Our target is 30S ribosomal protein S6--L-glutamate ligase, from Nitrospirota.

Here is its sequence: MTKKVAVLVRDRQHEALRMAVGLTLADNSVSVFVMDTRLASDKNIEMSVETLGDMNAKIYSNNPENKFTQMATEEIAQALTEYDIVIPY

And here is the minibinder we start from: SKSEIEEIIKAPVIVYLDDPEEIEDLFEEITPIILAASGFKVLNGNTFEYEGITVTLTSKEKTEDTDDRTIYKKKFVDSNGNEYYQEVIFLKR

The predicted pose of the binder on its target:
């Protein structure tokens, strides 16, 4: 069963990325939106990001300090309406 | 642990709804998807297990139903009697 899922990463970064990885491994189409804050730099987050990239999940951010594809806040808001499920962390 | 279960369940879930007749099927479809992705073992449609603790979806209550959205509040009860709540928000597209 395949859903198009957006995961919003804000304060609860570890939990959000764990969910995104789990959804991707369950064969869903996942996009991750790192919102506003800089993504923390620790081993668990780095492994999650690597896993997401290996599985071709998409990662975006509205903060240029994050090394991901840039998407402005307004663009993110419009894009979210094209998903089946949005999980905000 | 109880706190881990609570952190997972309290994250709201937003679902875009194209056909209002599908709301019940979508509700039942997404619950196991979300919990399985979070590390729960799916035992059956309403019963899940996390780190040896059984968690059961016992009810849902419609808390809002407008032209724009329908909101349900889901109730889970674990094998120790702890209660957890999750909002599921269907946005009408």
């Amino acid at each position: 069963m395949t859903k198009k899922v957006a995961v919003l990463v804000r304060d609860r970064q570890h939990e959000a990325l764990r969910m995104a990885v789990g959804l991707t491994l369950a064969d869903n189409s996942v996009s991750v939106f790192v919102m506003d804050t800089r993504l923390a730099s620790d081993k668990n987050i780095e492994m999650s990001v690597e896993t997401l990239g290996d599985m071709n999940a998409k990662i975006y951010s509205n903060n240029p300090e994050n090394k991901f594809t840039q998407m402005a806040t307004e663009e993110i808001a419009q894009a979210l309406t094209e998903y089946d499920i949005v999980i905000p962390y | 642990s109880k706190s881990e279960i609570e952190e997972i369940i309290k994250a709201p879930v937003i679902v875009y709804l194209d056909d209002p007749e599908e709301i019940e099927d979508l509700f039942e479809e997404i619950t196991p998807i979300i919990l399985a992705a979070s590390g729960f073992k799916v035992l059956n449609g309403n019963t899940f297990e996390y780190e040896g603790i059984t968690v059961t979806l016992t009810s849902k209550e419609k808390t809002e139903d407008t032209d724009d959205r329908t909101i349900y509040k889901k109730k889970f009860v674990d094998s120790n009697g702890n209660e957890y709540y999750q909002e599921v928000i269907f946005l009408k597209r």

All the structures and binding effects that follow come from computation, and none has been measured.

We begin by changing binder Ala11 to Pro, at a loop position that rests against target Tyr89. This mutation is predicted to be very helpful. Proline keeps that contact, while binder Tyr16 now reaches target Val86, and binder Arg93 bonds with target Tyr83 and Asp84. The ring probably stiffens the loop in a useful shape. This mutant becomes the current lead.

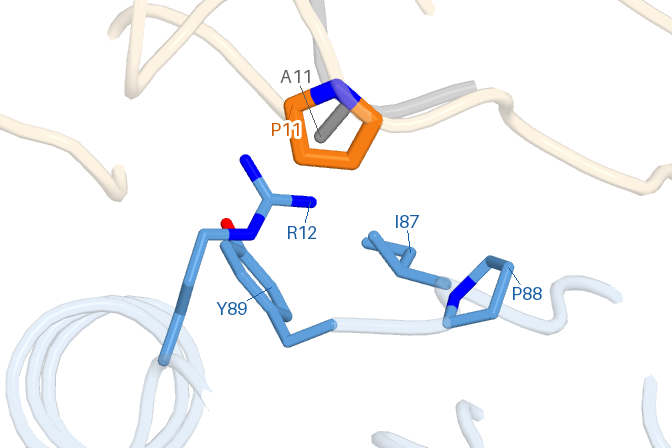
Ala11 to Pro near target Arg12, Ile87, Pro88 and Tyr89, with the old side chain gray, the new one orange and the target's residues blue. Dashes in these pictures mark polar contacts in a single prediction; the text counts only contacts that most of the models share.

In the binder's second helix, we take Glu29 to Tyr and Ala37 to Tyr. The glutamate forms a salt bridge with target Lys3, and the alanine nestles against target Gly22 and Leu23. The pair is predicted to be very harmful. No reliable bound arrangement emerges, so lost charge pairing and crowding are only guesses.

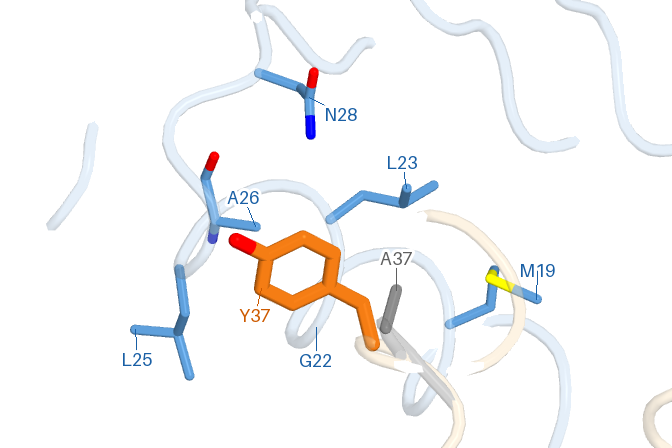
Ala37 to Tyr, overlaid on the earlier pose, beside target Met19, Gly22 and Leu23.

Next comes Ile14 to Asn, in the binder's first strand, where isoleucine lies against target Val86 and pairs with it backbone to backbone. This is predicted to be very harmful. Asparagine keeps both contacts and even adds a hydrogen bond, though binder Glu7 loses its salt bridge to target Arg12. The local contacts don't explain so large a cost.

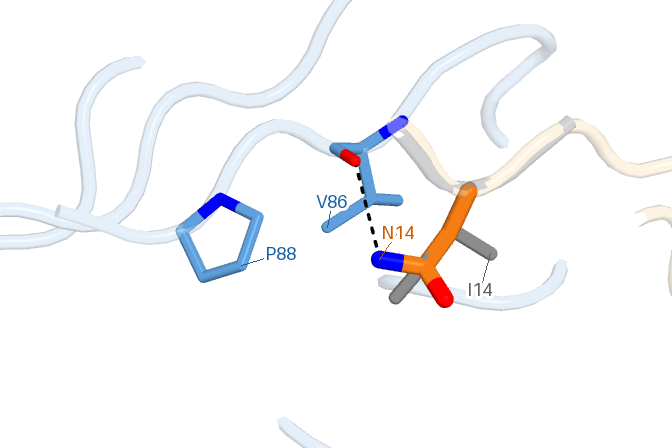
Ile14 to Asn beside target Val86 and Pro88.

Now consider Glu7 to Asp with Pro11 to Glu. Glu7, in the binder's first helix, pairs with target Arg12 but sits near the like charge of target Glu15; the proline leans on target Tyr89. Together the mutations are predicted to be very harmful. The salt bridge moves to Glu11, while Asp7 still faces a negative neighbor. Losing the loop's stiffness may contribute.

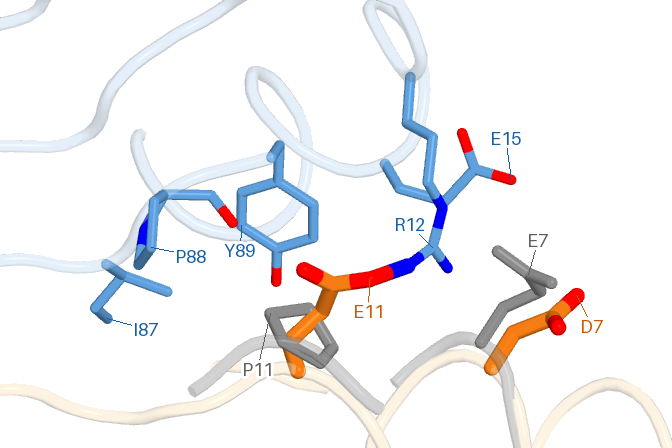
Pro11 to Glu and Glu7 to Asp near target Arg12, Glu15 and Tyr89.

What about Val13 to Ile with Ala37 to Glu? The valine, in the binder's strand, only grazes target Ile85 and Val86, and the alanine sits on target Gly22 and Leu23. This mutant is predicted to be very harmful. It cannot be placed on the target with confidence, perhaps because a long, charged side chain suits that snug, nonpolar spot poorly.

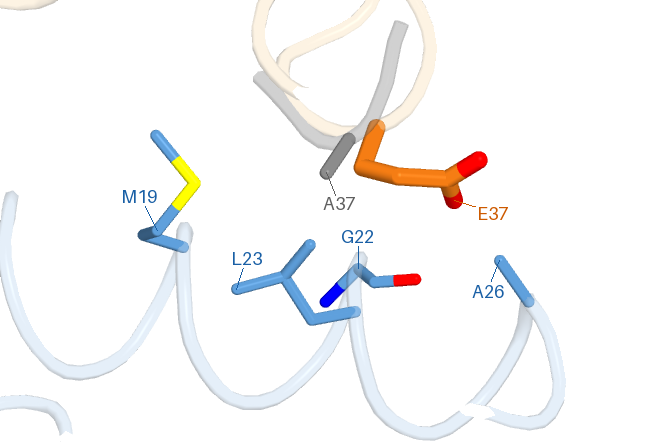
Ala37 to Glu with target Met19, Gly22, Leu23 and Ala26.

Back in the first helix, we change Glu7 to Ser and Lys10 to Gly. The glutamate bridges to target Arg12 close to target Glu15, and the lysine puts a positive charge near that same arginine. The combination is predicted to be helpful. Ser7 hydrogen bonds to target Glu15 and has a backbone hydrogen bond with Arg12, which Gly10 hardly touches. Relief of both repulsions plausibly outweighs the lost salt bridge. We carry both mutations forward.

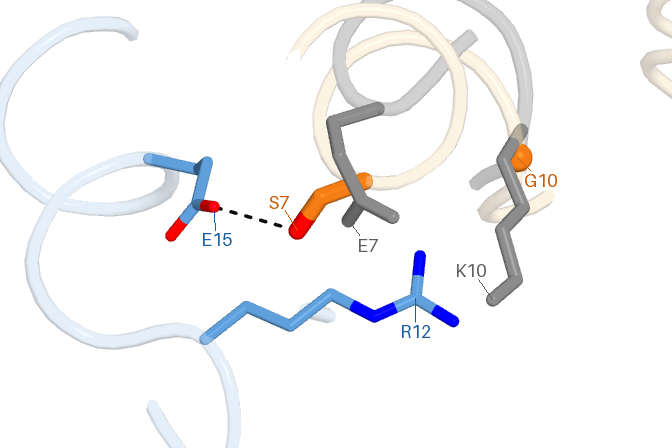
Glu7 to Ser and Lys10 to Gly facing target Arg12 and Glu15.

The next mutant combines Pro12 to Gly in the loop with Leu26 to Glu and Ser38 to Gly in the second helix. On the target, the proline contacts Pro88, the leucine brushes Lys3 and the serine meets Met19. The set is predicted to be helpful. Both glycines make little contact, but Glu26 forms a salt bridge with target Lys3. Binder Ile8 settles on target Met19, and binder Ser7 trades its hydrogen bonds for a backbone one with target Tyr89. Charge pairing and room to resettle may both matter, and all three mutations join the current lead.

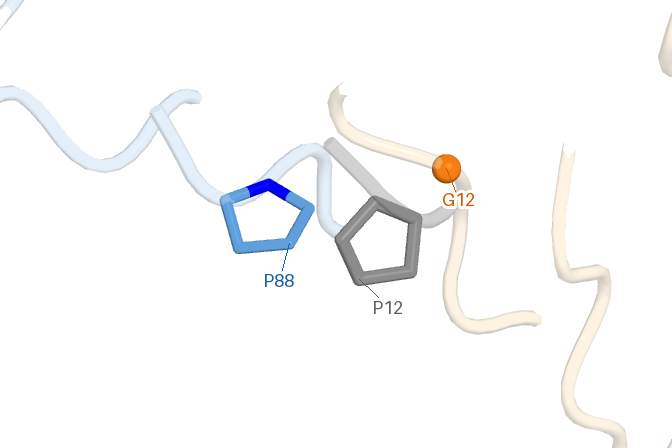
Pro12 to Gly next to target Pro88.

From there we try Ile30 to Val and Arg93 to Tyr. The isoleucine rests on target Ile85; the arginine, at the binder's tail, hydrogen bonds to the backbone of target Thr81 and Tyr83 and pairs with Asp84. These changes are predicted to be very harmful. Val30 keeps its partner, whereas Tyr93 finds no lasting one, so the arginine's lost network is the likelier cause.

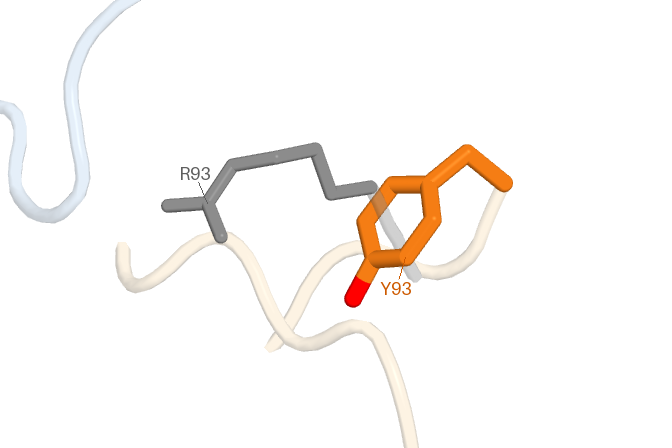
Arg93 to Tyr, with the old binder overlaid on the new pose and no target residue near enough to draw.

Now take Pro11 to Ala with Tyr16 to Phe. The proline touches target Tyr89, while the strand's tyrosine covers target Leu80, Thr81, Tyr83 and Val86 and pairs with the backbone of Asp84. This mutant is predicted to be harmful. Ala11 keeps its contact and Phe16 loses only target Tyr83, but binder Arg93 lets go of target Thr81. A looser loop or the missing hydroxyl could be responsible.

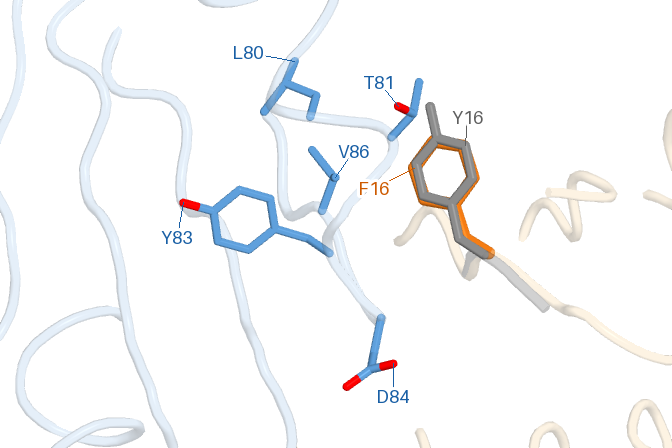
Tyr16 to Phe among target Leu80, Thr81, Tyr83, Asp84 and Val86.

Here is Ala37 to Ile alone, where the binder's methyl group meets target Gly22 and Leu23. It is predicted to be very harmful. Isoleucine contacts target Met19 and Leu23, while binder Ile8 loses Met19 and binder Ser7 loses target Glu15 and Tyr89. The extra bulk, though nonpolar, seems to dislodge the first helix.

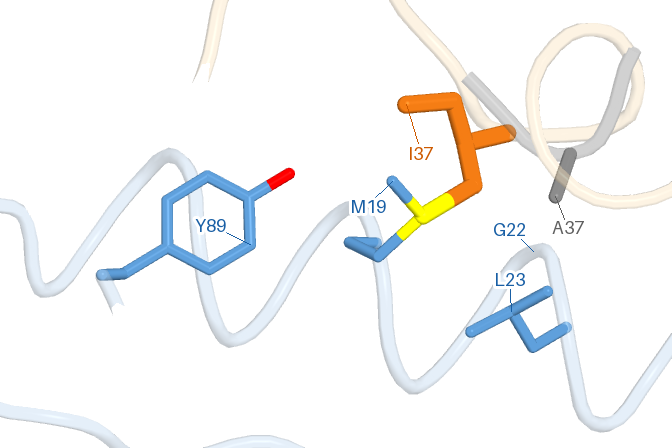
Ala37 to Ile with target Met19, Gly22, Leu23 and Tyr89.

We turn to Glu4 to Asp, Ser7 to Glu and Val13 to Ile. The serine contacts target Glu15 and Tyr89; the other two merely skim target Arg18 and the target's strand, respectively. The trio is predicted to be harmful. Asp4 and Ile13 stay peripheral, and Glu7 regains the bridge to target Arg12. It also brings negative charge back beside target Glu15, which may cost more than the bridge earns.

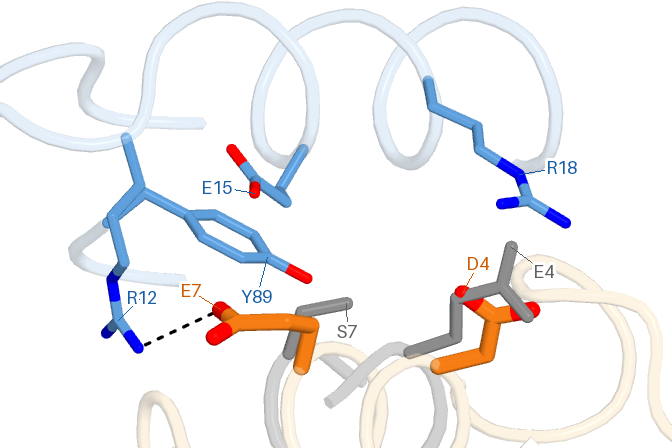
Ser7 to Glu and Glu4 to Asp near target Arg12, Glu15, Arg18 and Tyr89.

Suppose we change Ile14 to Val, where the binder's backbone pairs with target Val86. This is predicted to be harmless, leaving things about level, and the current lead stays. The backbone bond persists, probably because valine, branched like isoleucine, is equally at home in a strand.

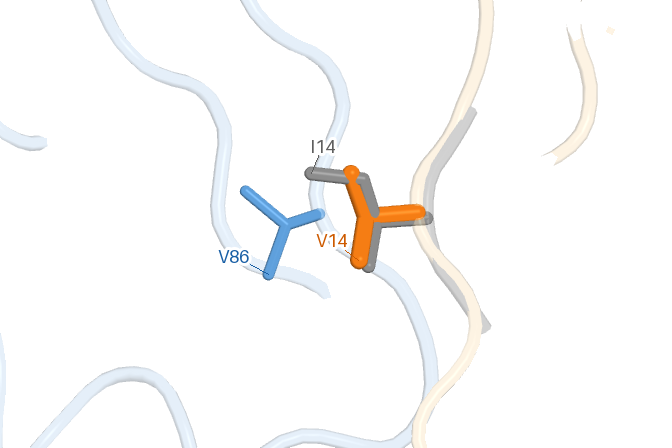
Ile14 to Val beside target Val86.

Another mutant brings together Glu6 to Asp, Ile8 to Tyr and Ala37 to Ser. On the target, the glutamate pairs with Arg12, the isoleucine meets Met19, and the alanine touches Gly22 and Leu23. The result is predicted to be very harmful. Neither Asp6 nor Tyr8 holds a stable contact, and Ser37 now lies by target Ile87 and Tyr89. The binder appears to shift, though we cannot blame any one mutation.

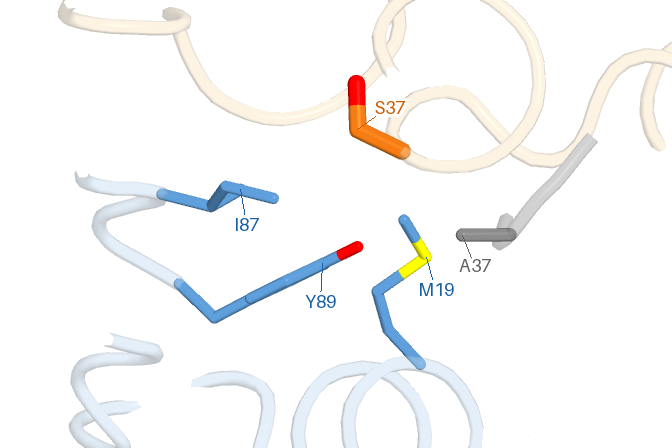
Ala37 to Ser, with the old binder overlaid on the new pose, near target Met19, Ile87 and Tyr89.

Now we make Pro11 to Ala by itself, in the loop against target Tyr89. The reversal is predicted to be harmful. Alanine still touches that tyrosine, which suggests that proline's value lies in shaping the backbone. It also means Tyr16 to Phe need not have caused the earlier setback.

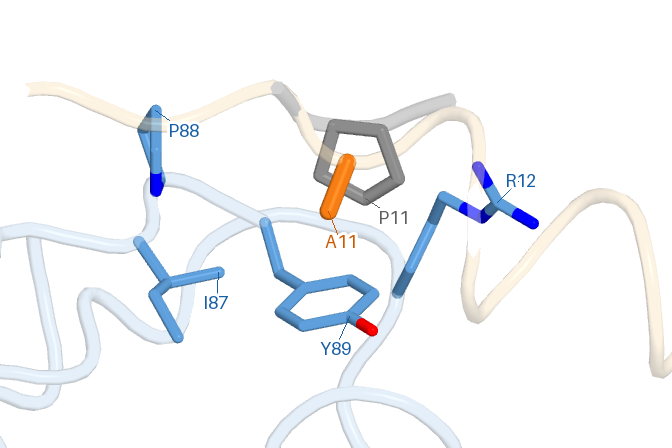
Pro11 to Ala near target Arg12, Ile87, Pro88 and Tyr89.

Then there is Glu4 to Asp alone, at a first-helix position that scarcely reaches target Arg18. This is predicted to be harmless, with no real gain, so we leave it behind. Aspartate makes the same glancing contact, and presumably little depends on it.

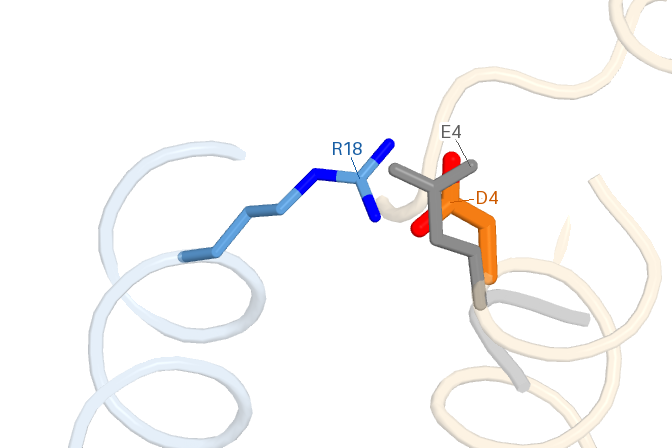
Glu4 to Asp beside target Arg18.

In the loop, we pair Pro11 to Ala with Gly12 to Ala. The proline rests on target Tyr89, and the glycine brushes target Ile87 and Pro88. This mutant is predicted to be very harmful. Ala12 presses on target Pro88, but binder Ser7 and Ile8 come away from target Glu15 and Met19. Since the cost exceeds that of Pro11 to Ala alone, glycine's small size or flexibility seems to matter.

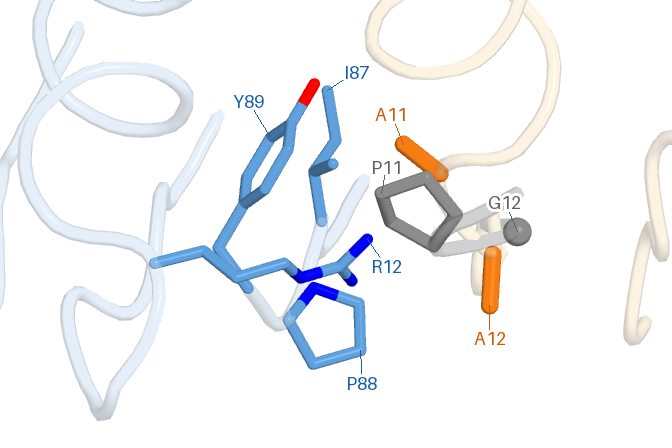
Pro11 to Ala and Gly12 to Ala with target Arg12, Ile87, Pro88 and Tyr89.

Next we change Glu4 to Ile and Glu6 to Ser. The first glutamate grazes target Arg18, and the second forms a salt bridge with target Arg12. The pair is predicted to be harmless, roughly matching the current lead without replacing it. Both new residues make only faint contact, so that bridge looks dispensable, perhaps because water competes for it.

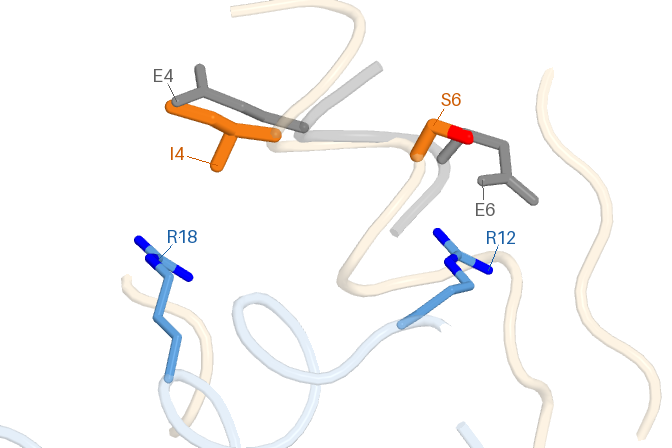
Glu6 to Ser and Glu4 to Ile near target Arg12 and Arg18.

In the strand, we take Val13 to Glu and Ile14 to Glu. The valine skims target Ile85 through Pro88, and the isoleucine pairs with the backbone of target Val86. These mutations are predicted to be harmful. The backbone bond survives and Glu13 meets target Ile85, but binder Tyr16 loses target Tyr83. Two charges probably sit poorly along this nonpolar stretch.

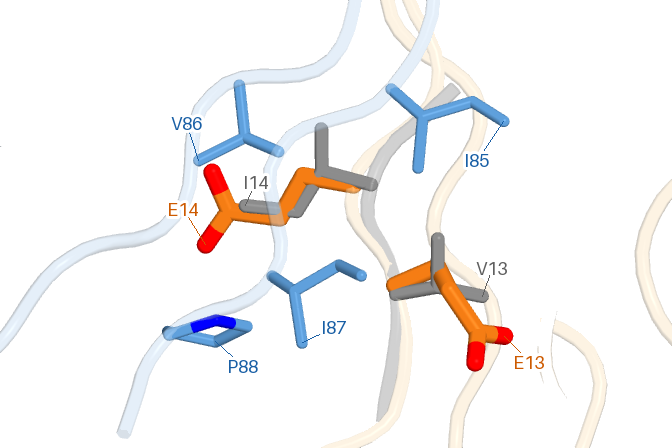
Ile14 to Glu and Val13 to Glu along target Ile85, Val86, Ile87 and Pro88.

The best design overall therefore carries Glu7 to Ser, Lys10 to Gly, Ala11 to Pro, Pro12 to Gly, Leu26 to Glu and Ser38 to Gly. It is predicted to be far better than the start, with a confidently modelled interface.

Here is its sequence: SKSEIESIIGPGVIVYLDDPEEIEDEFEEITPIILAAGGFKVLNGNTFEYEGITVTLTSKEKTEDTDDRTIYKKKFVDSNGNEYYQEVIFLKR

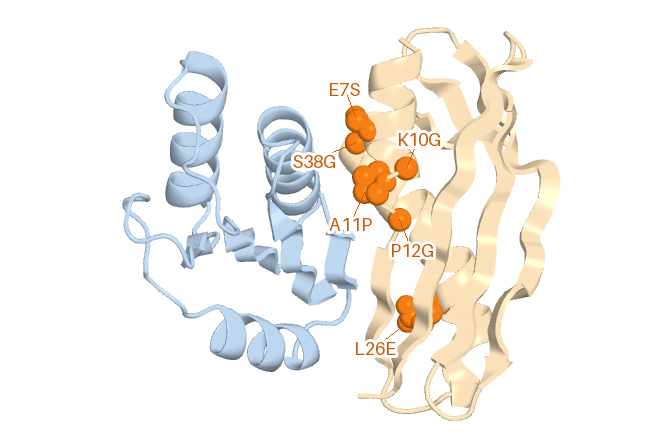
The whole final complex, with the target pale blue, the binder pale orange and side chains that differ from the start as orange spheres.

So what does this target want? The predictions favor a binder strand paired with the backbone of target Asp84 and Val86, with isoleucine or valine at binder position 14 and the ring of Tyr16 over target Leu80 and Thr81. Leading into that strand, they favor Pro11 followed by Gly12. In the binder's helices, they favor a small, neutral Ser7 beside target Glu15, nonpolar Ile8, Ile30 and Ile34 against target Met19, Ile85 and Ile87, and tiny Ala37 against target Gly22 and Leu23. The favored design also matches charges, with binder Glu26 and Glu29 at target Lys3 and binder Arg93 at target Asp84.

Binder positions 4 and 6 look forgiving. What the predictions suggest avoiding is bulk at binder position 37, polar side chains at 14, losing Pro11 or Arg93, and placing like charges beside target Arg12 or Glu15.